User: How does this starting nanobody sit on its target, a YdhR family protein from Cyanophyceae?

Target: MIAVLVQFKLPASMTREHVKELFADIAFMFFDIPGLIRKYFLLAEDTDTVGGVYLWRSRQDAERYYTENFRLSIREQFGSEPFIIYFESPVVVDNMTGEAIAIS

Nanobody: QVQLVESGGGLVQAGGSLRLSCAASGYTDSIALMGWFRQAPGKEREGVAAMNLDSGKTLYADSVKGRFTISRDKGKNTVYLQMDSLKPEDTATYYCAARLEGDWLSSDIHWGQGTQVTVSS

Predicted structure:
Amino acid sequence: MIAVLVQFKLPASMTREHVKELFADIAFMFFDIPGLIRKYFLLAEDTDTVGGVYLWRSRQDAERYYTENFRLSIREQFGSEPFIIYFESPVVVDNMTGEAIAIS
Amino acid sequence: QVQLVESGGGLVQAGGSLRLSCAASGYTDSIALMGWFRQAPGKEREGVAAMNLDSGKTLYADSVKGRFTISRDKGKNTVYLQMDSLKPEDTATYYCAARLEGDWLSSDIHWGQGTQVTVSS
């Protein structure tokens, strides 16, 4: 599995409440994205940083998602460049299901 | 640009049915996902149903499962929401939404203007 951290900055014109509403509003449209296992929408507690943590089945699925169009949409809506970093996730422990998943 | 136009809203008695339609135009060949959202006065907008237009897979909000059905017209860029066993709590403005193929960003959703559904008790 591949974990990806995406971080970017809010413009001064956006409040945390507005971003929470935006995230809740759009979450339903993440349905059935190929290879996406799980996504956390993230707000930093003490800064203007927001983003997401994504768990992907494969690197290929993740790389197909973080395109120039992905970066362009973040620049257009939030006015900032996203920072994107990949992590190999060789094991996932899921206490809600009681499983430990070793996938590469 | 993709344009979405909803129709089929109206006033209905509790327990009744309505069918909403959403017609897509513009760059419709690249639409990957279509869905329905609703917003009641003083409440946040919420997802109701969605369909992957390639796979035909569907997703429903728990509050509408077994009562609402999303479908599409084959060969057309039109989706429908069949709403059965309507309750007063279903009263809202219903919006059609689309996400384009290769555009997997949550922030780049195309919205219709909405259609009003009112369920009287």
């Amino acid at each position: 599995m591949i974990a990806v951290l995406v971080q970017f900055k809010l413009p001064a014109s956006m409040t945390r409440e507005h971003v929470k509403e935006l995230f809740a509003d759009i979450a339903f449209m993440f349905f059935d994205i190929p290879g996406l296992i799980r996504k956390y929408f993230l707000l930093a507690e003490d800064t203007d940083t927001v983003g997401g943590v994504y768990l992907w089945r494969s690197r290929q699925d993740a790389e197909r998602y973080y395109t120039e169009n992905f970066r362009l949409s973040i620049r257009e809506q939030f006015g900032s460049e996203p920072f994107i970093i990949y992590f190999e996730s060789p094991v996932v422990v899921d206490n809600m299901t009681g499983e430990a998943i070793a996938i590469s | 640009q993709v344009q979405l136009v909803e129709s089929g809203g109206g006033l209905v008695q509790a327990g009744g049915s309505l069918r909403l339609s959403c017609a897509a135009s513009g760059y419709t060949d690249s639409i990957a996902l279509m869905g329905w959202f609703r917003q009641a006065p003083g409440k946040e907008r919420e997802g109701v149903a969605a369909m992957n237009l390639d796979s035909g897979k569907t997703l429903y909000a728990d509050s509408v499962k077994g009562r609402f059905t999303i479908s599409r017209d084959k060969g057309k860029n039109t989706v429908y929401l069949q709403m059965d066993s309507l309750k007063p709590e279903d009263t809202a403005t219903y919006y059609c939404a689309a996400r384009l193929e290769g555009d997997w960003l949550s922030s780049d959703i195309h919205w219709g203007q909405g259609t009003q559904v009112t369920v009287s008790s």

Reply: All structures and binding effects here are computational predictions, with no experimental measurements behind them. Numbering is sequential along each chain.

The nanobody's framework and CDRs cover target Phe28, Met29 and Phe31. Its Arg45 forms a salt bridge with target Asp25, while CDR2 meets target Asp32. CDR3 also reaches a helical surface around target Tyr65, Phe70 and Gln77.

User: What happens with M34T and S106A? Binder Met34 has no steady contact, and Ser106 rests on target Ile26.

Reply: Predicted binding is unchanged. Thr34 makes no lasting contact either, and Ala106 still meets Ile26, suggesting the serine hydroxyl is dispensable. The starting sequence remains the working design.

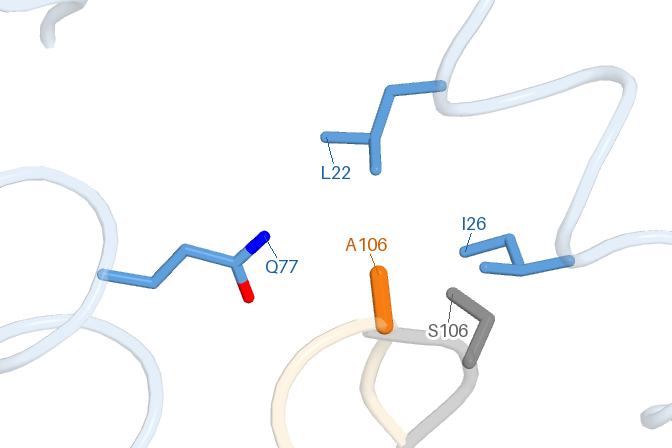
S106A near target Leu22, Ile26 and Gln77, with the old side chain gray, the new one orange and target residues blue. The close-ups each come from a single predicted structure, whose polar contacts are dashed; only those that persist from model to model count as bonds in the text.

User: And L33V with W104F? Binder Leu33 touches target Met29 and Phe31; Trp104 touches target Ile33 and Tyr65, with a backbone hydrogen bond to the latter.

Reply: Predicted binding is improved, and this becomes the working design. Val33 keeps the leucine's partners. Phe104 gives up Ile33 and the hydrogen bond, lying against target Tyr65, Asn69 and Phe70. The smaller ring may fit this aromatic patch better, though either mutation could contribute.

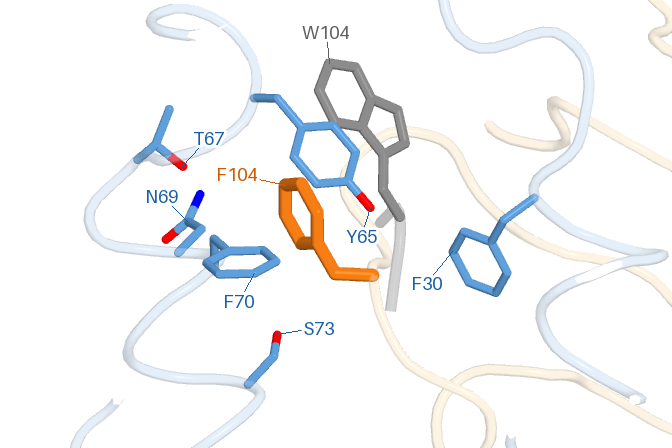
W104F near target Tyr65, Asn69 and Phe70, with the old binder overlaid on the new pose.

User: What about K57R and D103E? Binder Lys57 lies against target Asp32, and Asp103 grazes target Phe30.

Reply: This variant leaves predicted binding unchanged and is not kept. Arg57 makes a salt bridge with Asp32, while Glu103 still only grazes Phe30. Both mutations preserve charge, which may explain the tolerance.

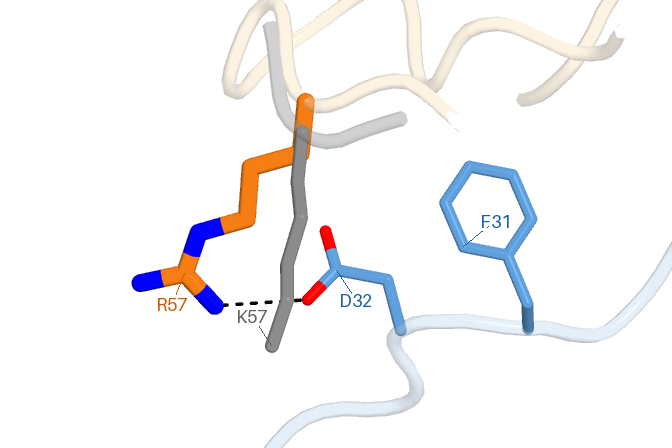
K57R beside target Phe31 and Asp32.

User: How do M34K and N52Y fare? Binder Met34 hardly reaches target Met29, while Asn52 hydrogen-bonds to target Asp32.

Reply: Predicted binding is sharply reduced, and no reliable pose emerges, so the pair is dropped. Position 34 usually faces a nanobody's core, where lysine would be costly, and tyrosine may be too large beside Asp32. Both explanations are tentative.

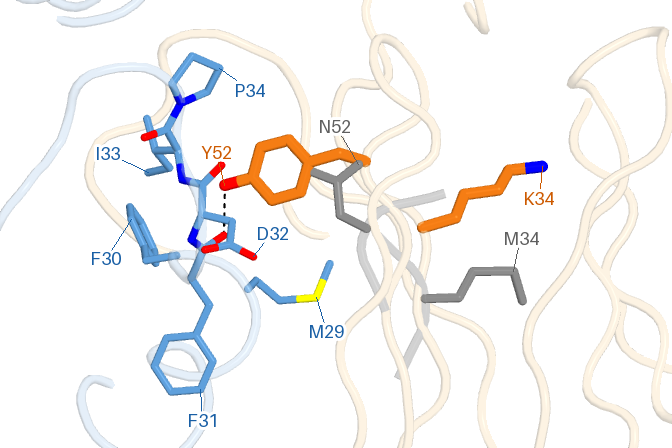
N52Y and M34K with target Met29, Phe31 and Asp32.

User: Take R99V and L105M. Binder Arg99 touches target Met29 and Phe30 and hydrogen-bonds to the Met29 backbone. Leu105 meets target Ser73, Ile74, Gln77 and Phe78.

Reply: The pair is predicted to improve binding and joins the working design. Val99 retains both partners without the hydrogen bond, Met105 lies on target Phe70, Ser73 and Ile74, and binder Asp103 settles against Phe30. Valine may suit its nonpolar neighbors better than a charged residue, and flexible methionine may follow the helix more closely.

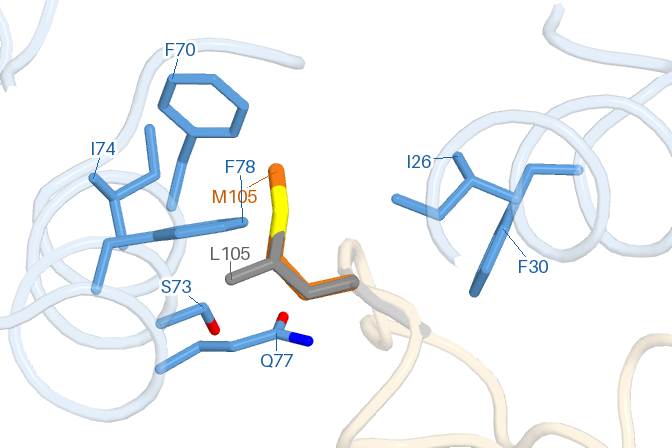
L105M near target Phe70, Ser73, Ile74 and Phe78.

User: What do A97W and A98R do? Binder Ala97 contacts target Met29, which Ala98 only brushes.

Reply: They are predicted to impair binding severely and are discarded. The model finds no dependable pose, so new contacts are uncertain. There is plausibly too little room for such large side chains at the base of CDR3.

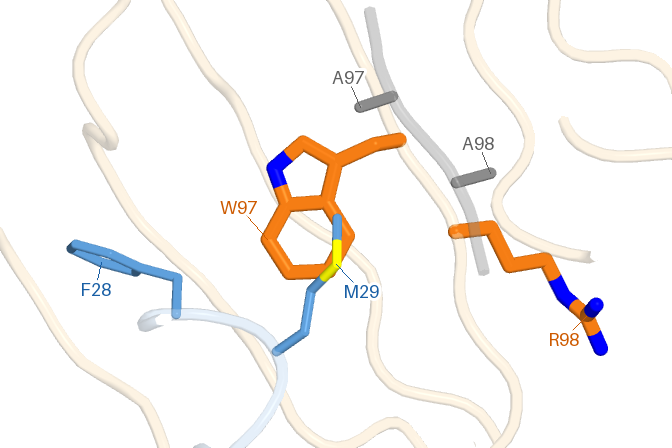
A97W and A98R beside target Phe28 and Met29.

User: And A97P with D103Y, where binder Ala97 touches target Met29 and Asp103 touches target Phe30?

Reply: Predicted binding is greatly reduced, so neither is kept. Pro97 still meets Met29, but Tyr103 scarcely reaches Phe30, and binder Phe104 loses target Asn69. Proline could strain the strand leading into CDR3, or tyrosine could reshape the loop.

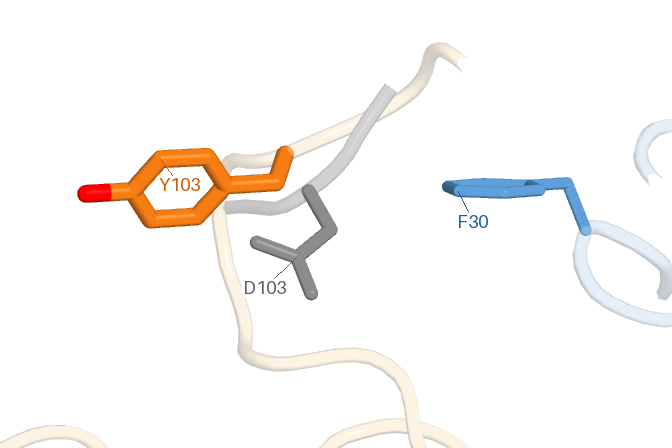
D103Y beside target Phe30.

User: What about D103I and S106D? Binder Asp103 rests on target Phe30. Ser106 touches target Leu22 and Ile26 and hydrogen-bonds to target Gln77 through backbone and side chain.

Reply: Predicted binding is reduced, and the working design stands. Ile103 makes only glancing contact, and binder Phe104 again loses target Asn69. Asp106 keeps its neighbors but loses the backbone bond. A charge beside nonpolar Leu22 and Ile26 may be unfavorable, though position 103 could matter too.

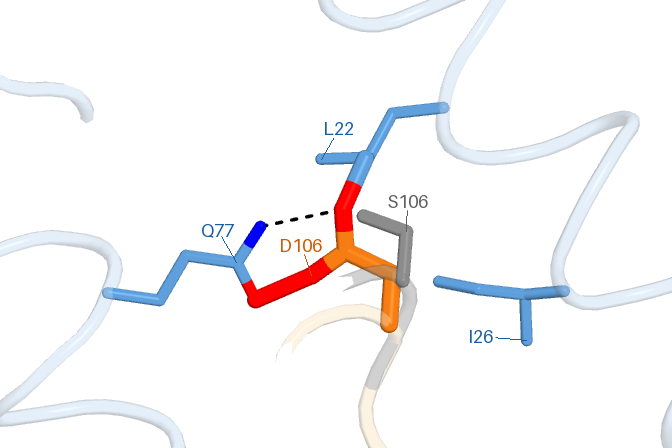
S106D among target Leu22, Ile26 and Gln77.

User: Consider F104I and D108N. Binder Phe104 lies on target Tyr65, Asn69 and Phe70, while Asp108 skims target Ser73.

Reply: This variant is predicted to impair binding and is set aside. Ile104 touches target Phe30 and Tyr65, Asn108 skims Phe30 and Gln77, and binder Met105 leaves target Ser73 and Ile74. The loop seems to shift, perhaps because branched isoleucine cannot stand in for a flat ring.

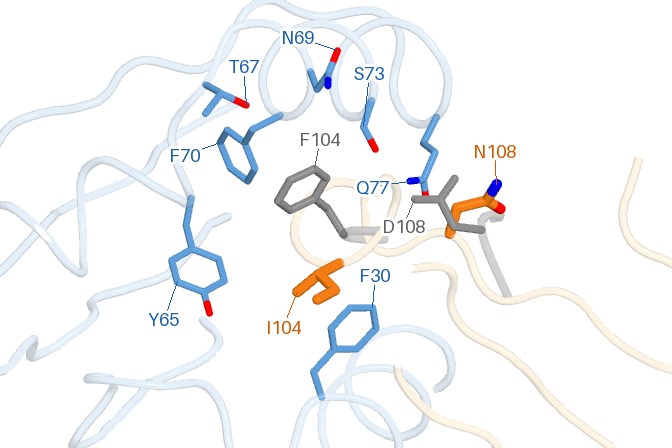
F104I and D108N near target Phe30, Tyr65, Phe70 and Ser73.

User: How about S106A with S107R? Both binder serines hydrogen-bond to target Gln77, and Ser106 also touches target Leu22 and Ile26.

Reply: Predicted binding is improved, making this the working design. Both positions keep their backbone bonds to Gln77, and Ala106 stays on Leu22 and Ile26. Arg107 lies along target Glu76 and Gln77 and hydrogen-bonds to the Glu76 backbone. Binder Phe104 also gains target Ser73. Arginine's reach may help, especially as S106A was neutral earlier, albeit in a different combination.

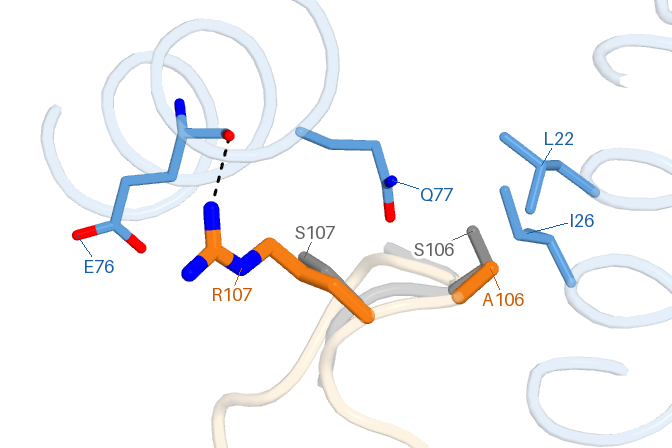
S106A and S107R with target Leu22, Ile26, Glu76 and Gln77.

User: What comes of V33Y and G35L? Binder Val33 contacts target Met29, and Gly35 barely does.

Reply: Predicted binding is strongly reduced, and both are dropped. Tyr33 touches target Phe31 and hydrogen-bonds to its backbone, while Leu35 meets target Phe28. However, binder Ala97 loses Met29, and Val99 and Asp103 lose target Phe30. The added bulk probably displaces the target from its seat.

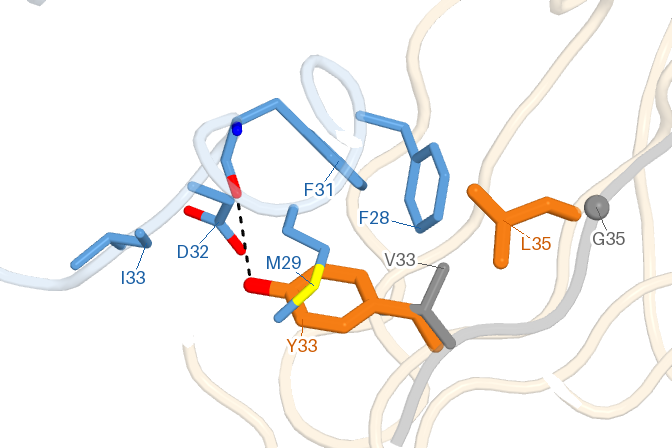
V33Y and G35L near target Phe28, Met29 and Phe31.

User: And M34F with A106V? Binder Met34 brushes target Met29; Ala106 touches target Leu22 and Ile26, with its backbone bonded to target Gln77.

Reply: The pair is predicted to impair binding markedly and is not retained. Phe34 remains peripheral. Val106 adds target Asp25, but the backbones of binder residues 106 and 107 lose their bonds to Gln77. Valine may wedge the loop away, or phenylalanine may disturb the nanobody's core.

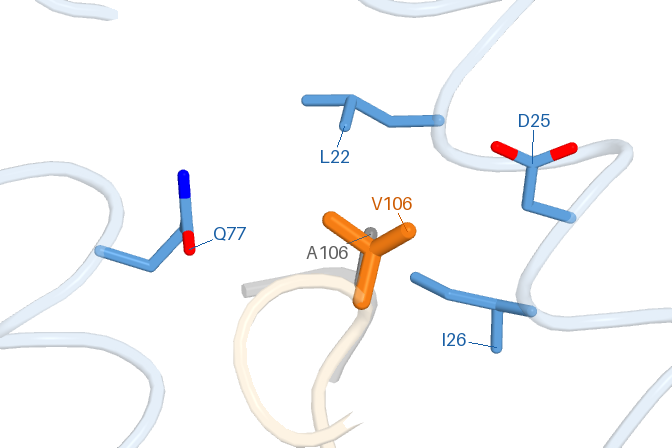
A106V among target Leu22, Asp25, Ile26 and Gln77.

User: What of L59F and A97S? Binder Leu59 covers target Phe28 and Phe31, and Ala97 meets target Met29.

Reply: Predicted binding is heavily reduced, with no trustworthy pose, so the working design stays. No contacts are available to explain this. A larger ring might crowd the target's phenylalanines, or a hydroxyl might sit poorly against Met29.

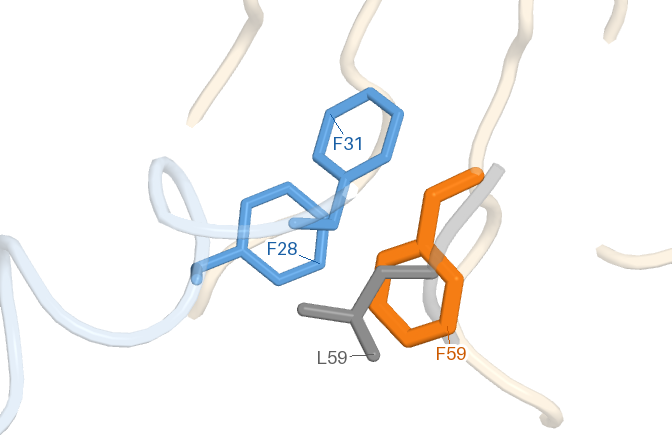
L59F beside target Phe28 and Phe31.

User: How do S55Y and A98V turn out? Binder Ser55 hydrogen-bonds to target Asp32, while Ala98 grazes target Met29.

Reply: Predicted binding is much reduced, and the variant is discarded. Tyr55 trades the bond for contact with target Pro34. Val98 still only grazes Met29, but CDR3 loses contacts with target Phe30, Ser73 and Gln77. Both the missing bond and crowding beneath the loop are possible causes.

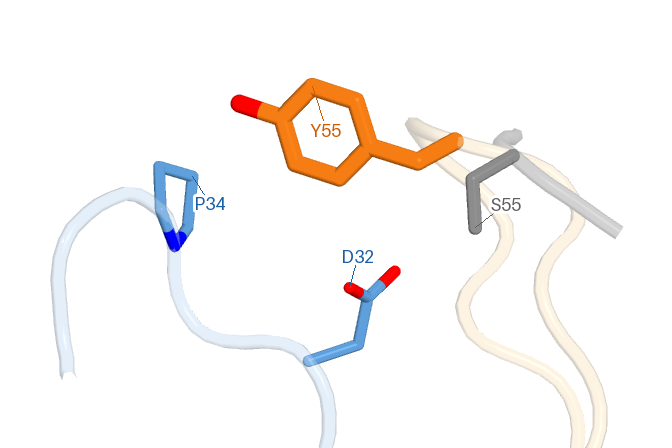
S55Y near target Asp32 and Pro34.

User: And S55T with R107G? Binder Ser55 bonds to target Asp32, and Arg107 engages target Glu76 and Gln77.

Reply: These are predicted to impair binding and are not carried forward. Thr55 preserves the hydrogen bond, whereas Gly107 retains only the backbone bond to Gln77. Losing arginine's contacts, and perhaps loosening the loop, seems the likelier cause.

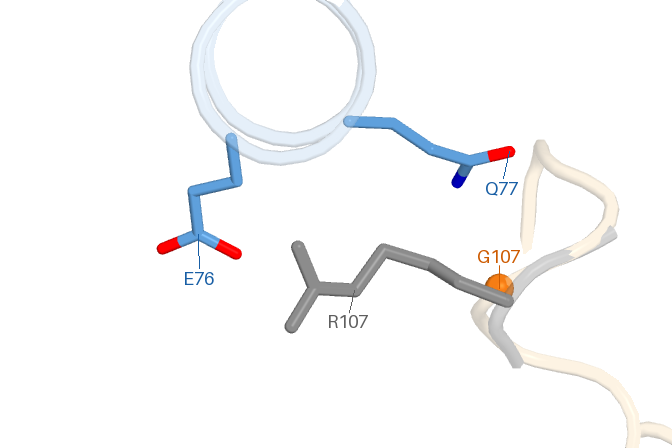
R107G beside target Glu76 and Gln77.

User: What about A50Y and A106S? Binder Ala50 touches target Phe28 and Phe31. Ala106 meets target Leu22 and Ile26 and bonds to target Gln77.

Reply: Predicted binding is substantially reduced, so neither is kept. Tyr50 retains both phenylalanines, but binder Val33 and Phe37 lose target Met29, and Ser106 keeps only a hydrogen bond to Gln77. Since serine was tolerated here earlier, tyrosine's bulk is the stronger suspect.

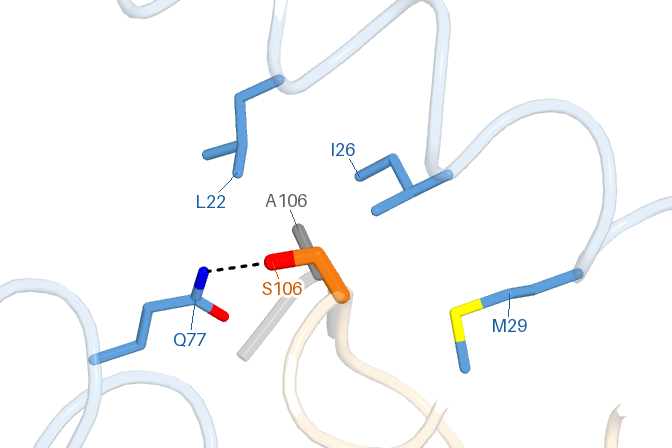
A106S near target Leu22, Ile26, Met29 and Gln77.

User: What happens with F104Y and D108I? Binder Phe104 contacts target Tyr65, Asn69, Phe70 and Ser73; Asp108 just brushes Ser73.

Reply: Predicted binding is reduced, and the pair is dropped. Tyr104 moves to target Phe30 and Ile33 and hydrogen-bonds to the target's Asp32 backbone, while Ile108 skims Phe30. Binder Met105 leaves Ser73 and Ile74, and Arg107 nears the like-charged target Lys39. The added hydroxyl may redirect the loop, or Asp108 may have helped hold its shape.

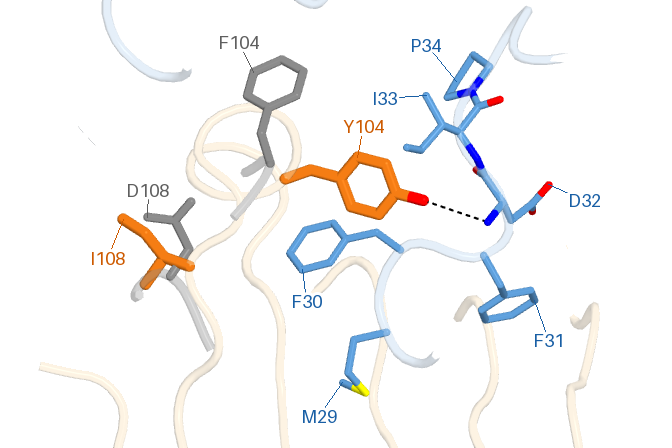
F104Y and D108I near target Phe30, Asp32 and Ile33, with the old binder overlaid on the new pose.

User: Which design comes out best?

Reply: The working design with L33V, R99V, W104F, L105M, S106A and S107R. Its predicted binding is greatly improved over the start, with moderate confidence in the modelled interface.

Its sequence is: QVQLVESGGGLVQAGGSLRLSCAASGYTDSIAVMGWFRQAPGKEREGVAAMNLDSGKTLYADSVKGRFTISRDKGKNTVYLQMDSLKPEDTATYYCAAVLEGDFMARDIHWGQGTQVTVSS

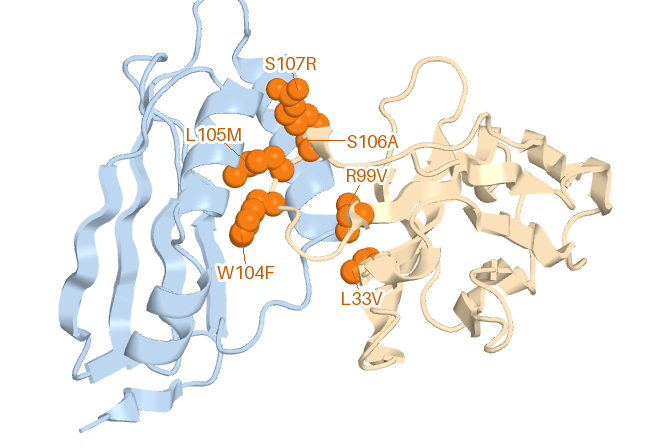
The final complex, with the target pale blue, the binder pale orange and side chains that differ from the start as orange spheres.

User: So what does this target want from a binder?

Reply: The predictions favor a close nonpolar fit around target Phe28, Met29, Phe30 and Phe31, made by compact binder residues Val33, Ala50, Ala97 and Val99 alongside Phe37, Leu59 and Ile109. Target Asp32 is served by binder Asn52, a small hydroxyl side chain at 55 and a positive charge at 57, while binder Arg45 pairs with target Asp25.

In CDR3, they favor phenylalanine at 104 against target Tyr65 and Phe70, methionine at 105 along target Ile74, alanine or serine at 106, and arginine at 107 beside target Glu76, with the backbone bonds to target Gln77 intact.

Because mutations came in pairs, individual effects remain inferences. Still, the predictions argue against bulky replacements at binder positions 33 to 35, 50, 52, 55, 59, 97 and 98, charge or branching at 106, and loss of the acidic residues at 103 and 108.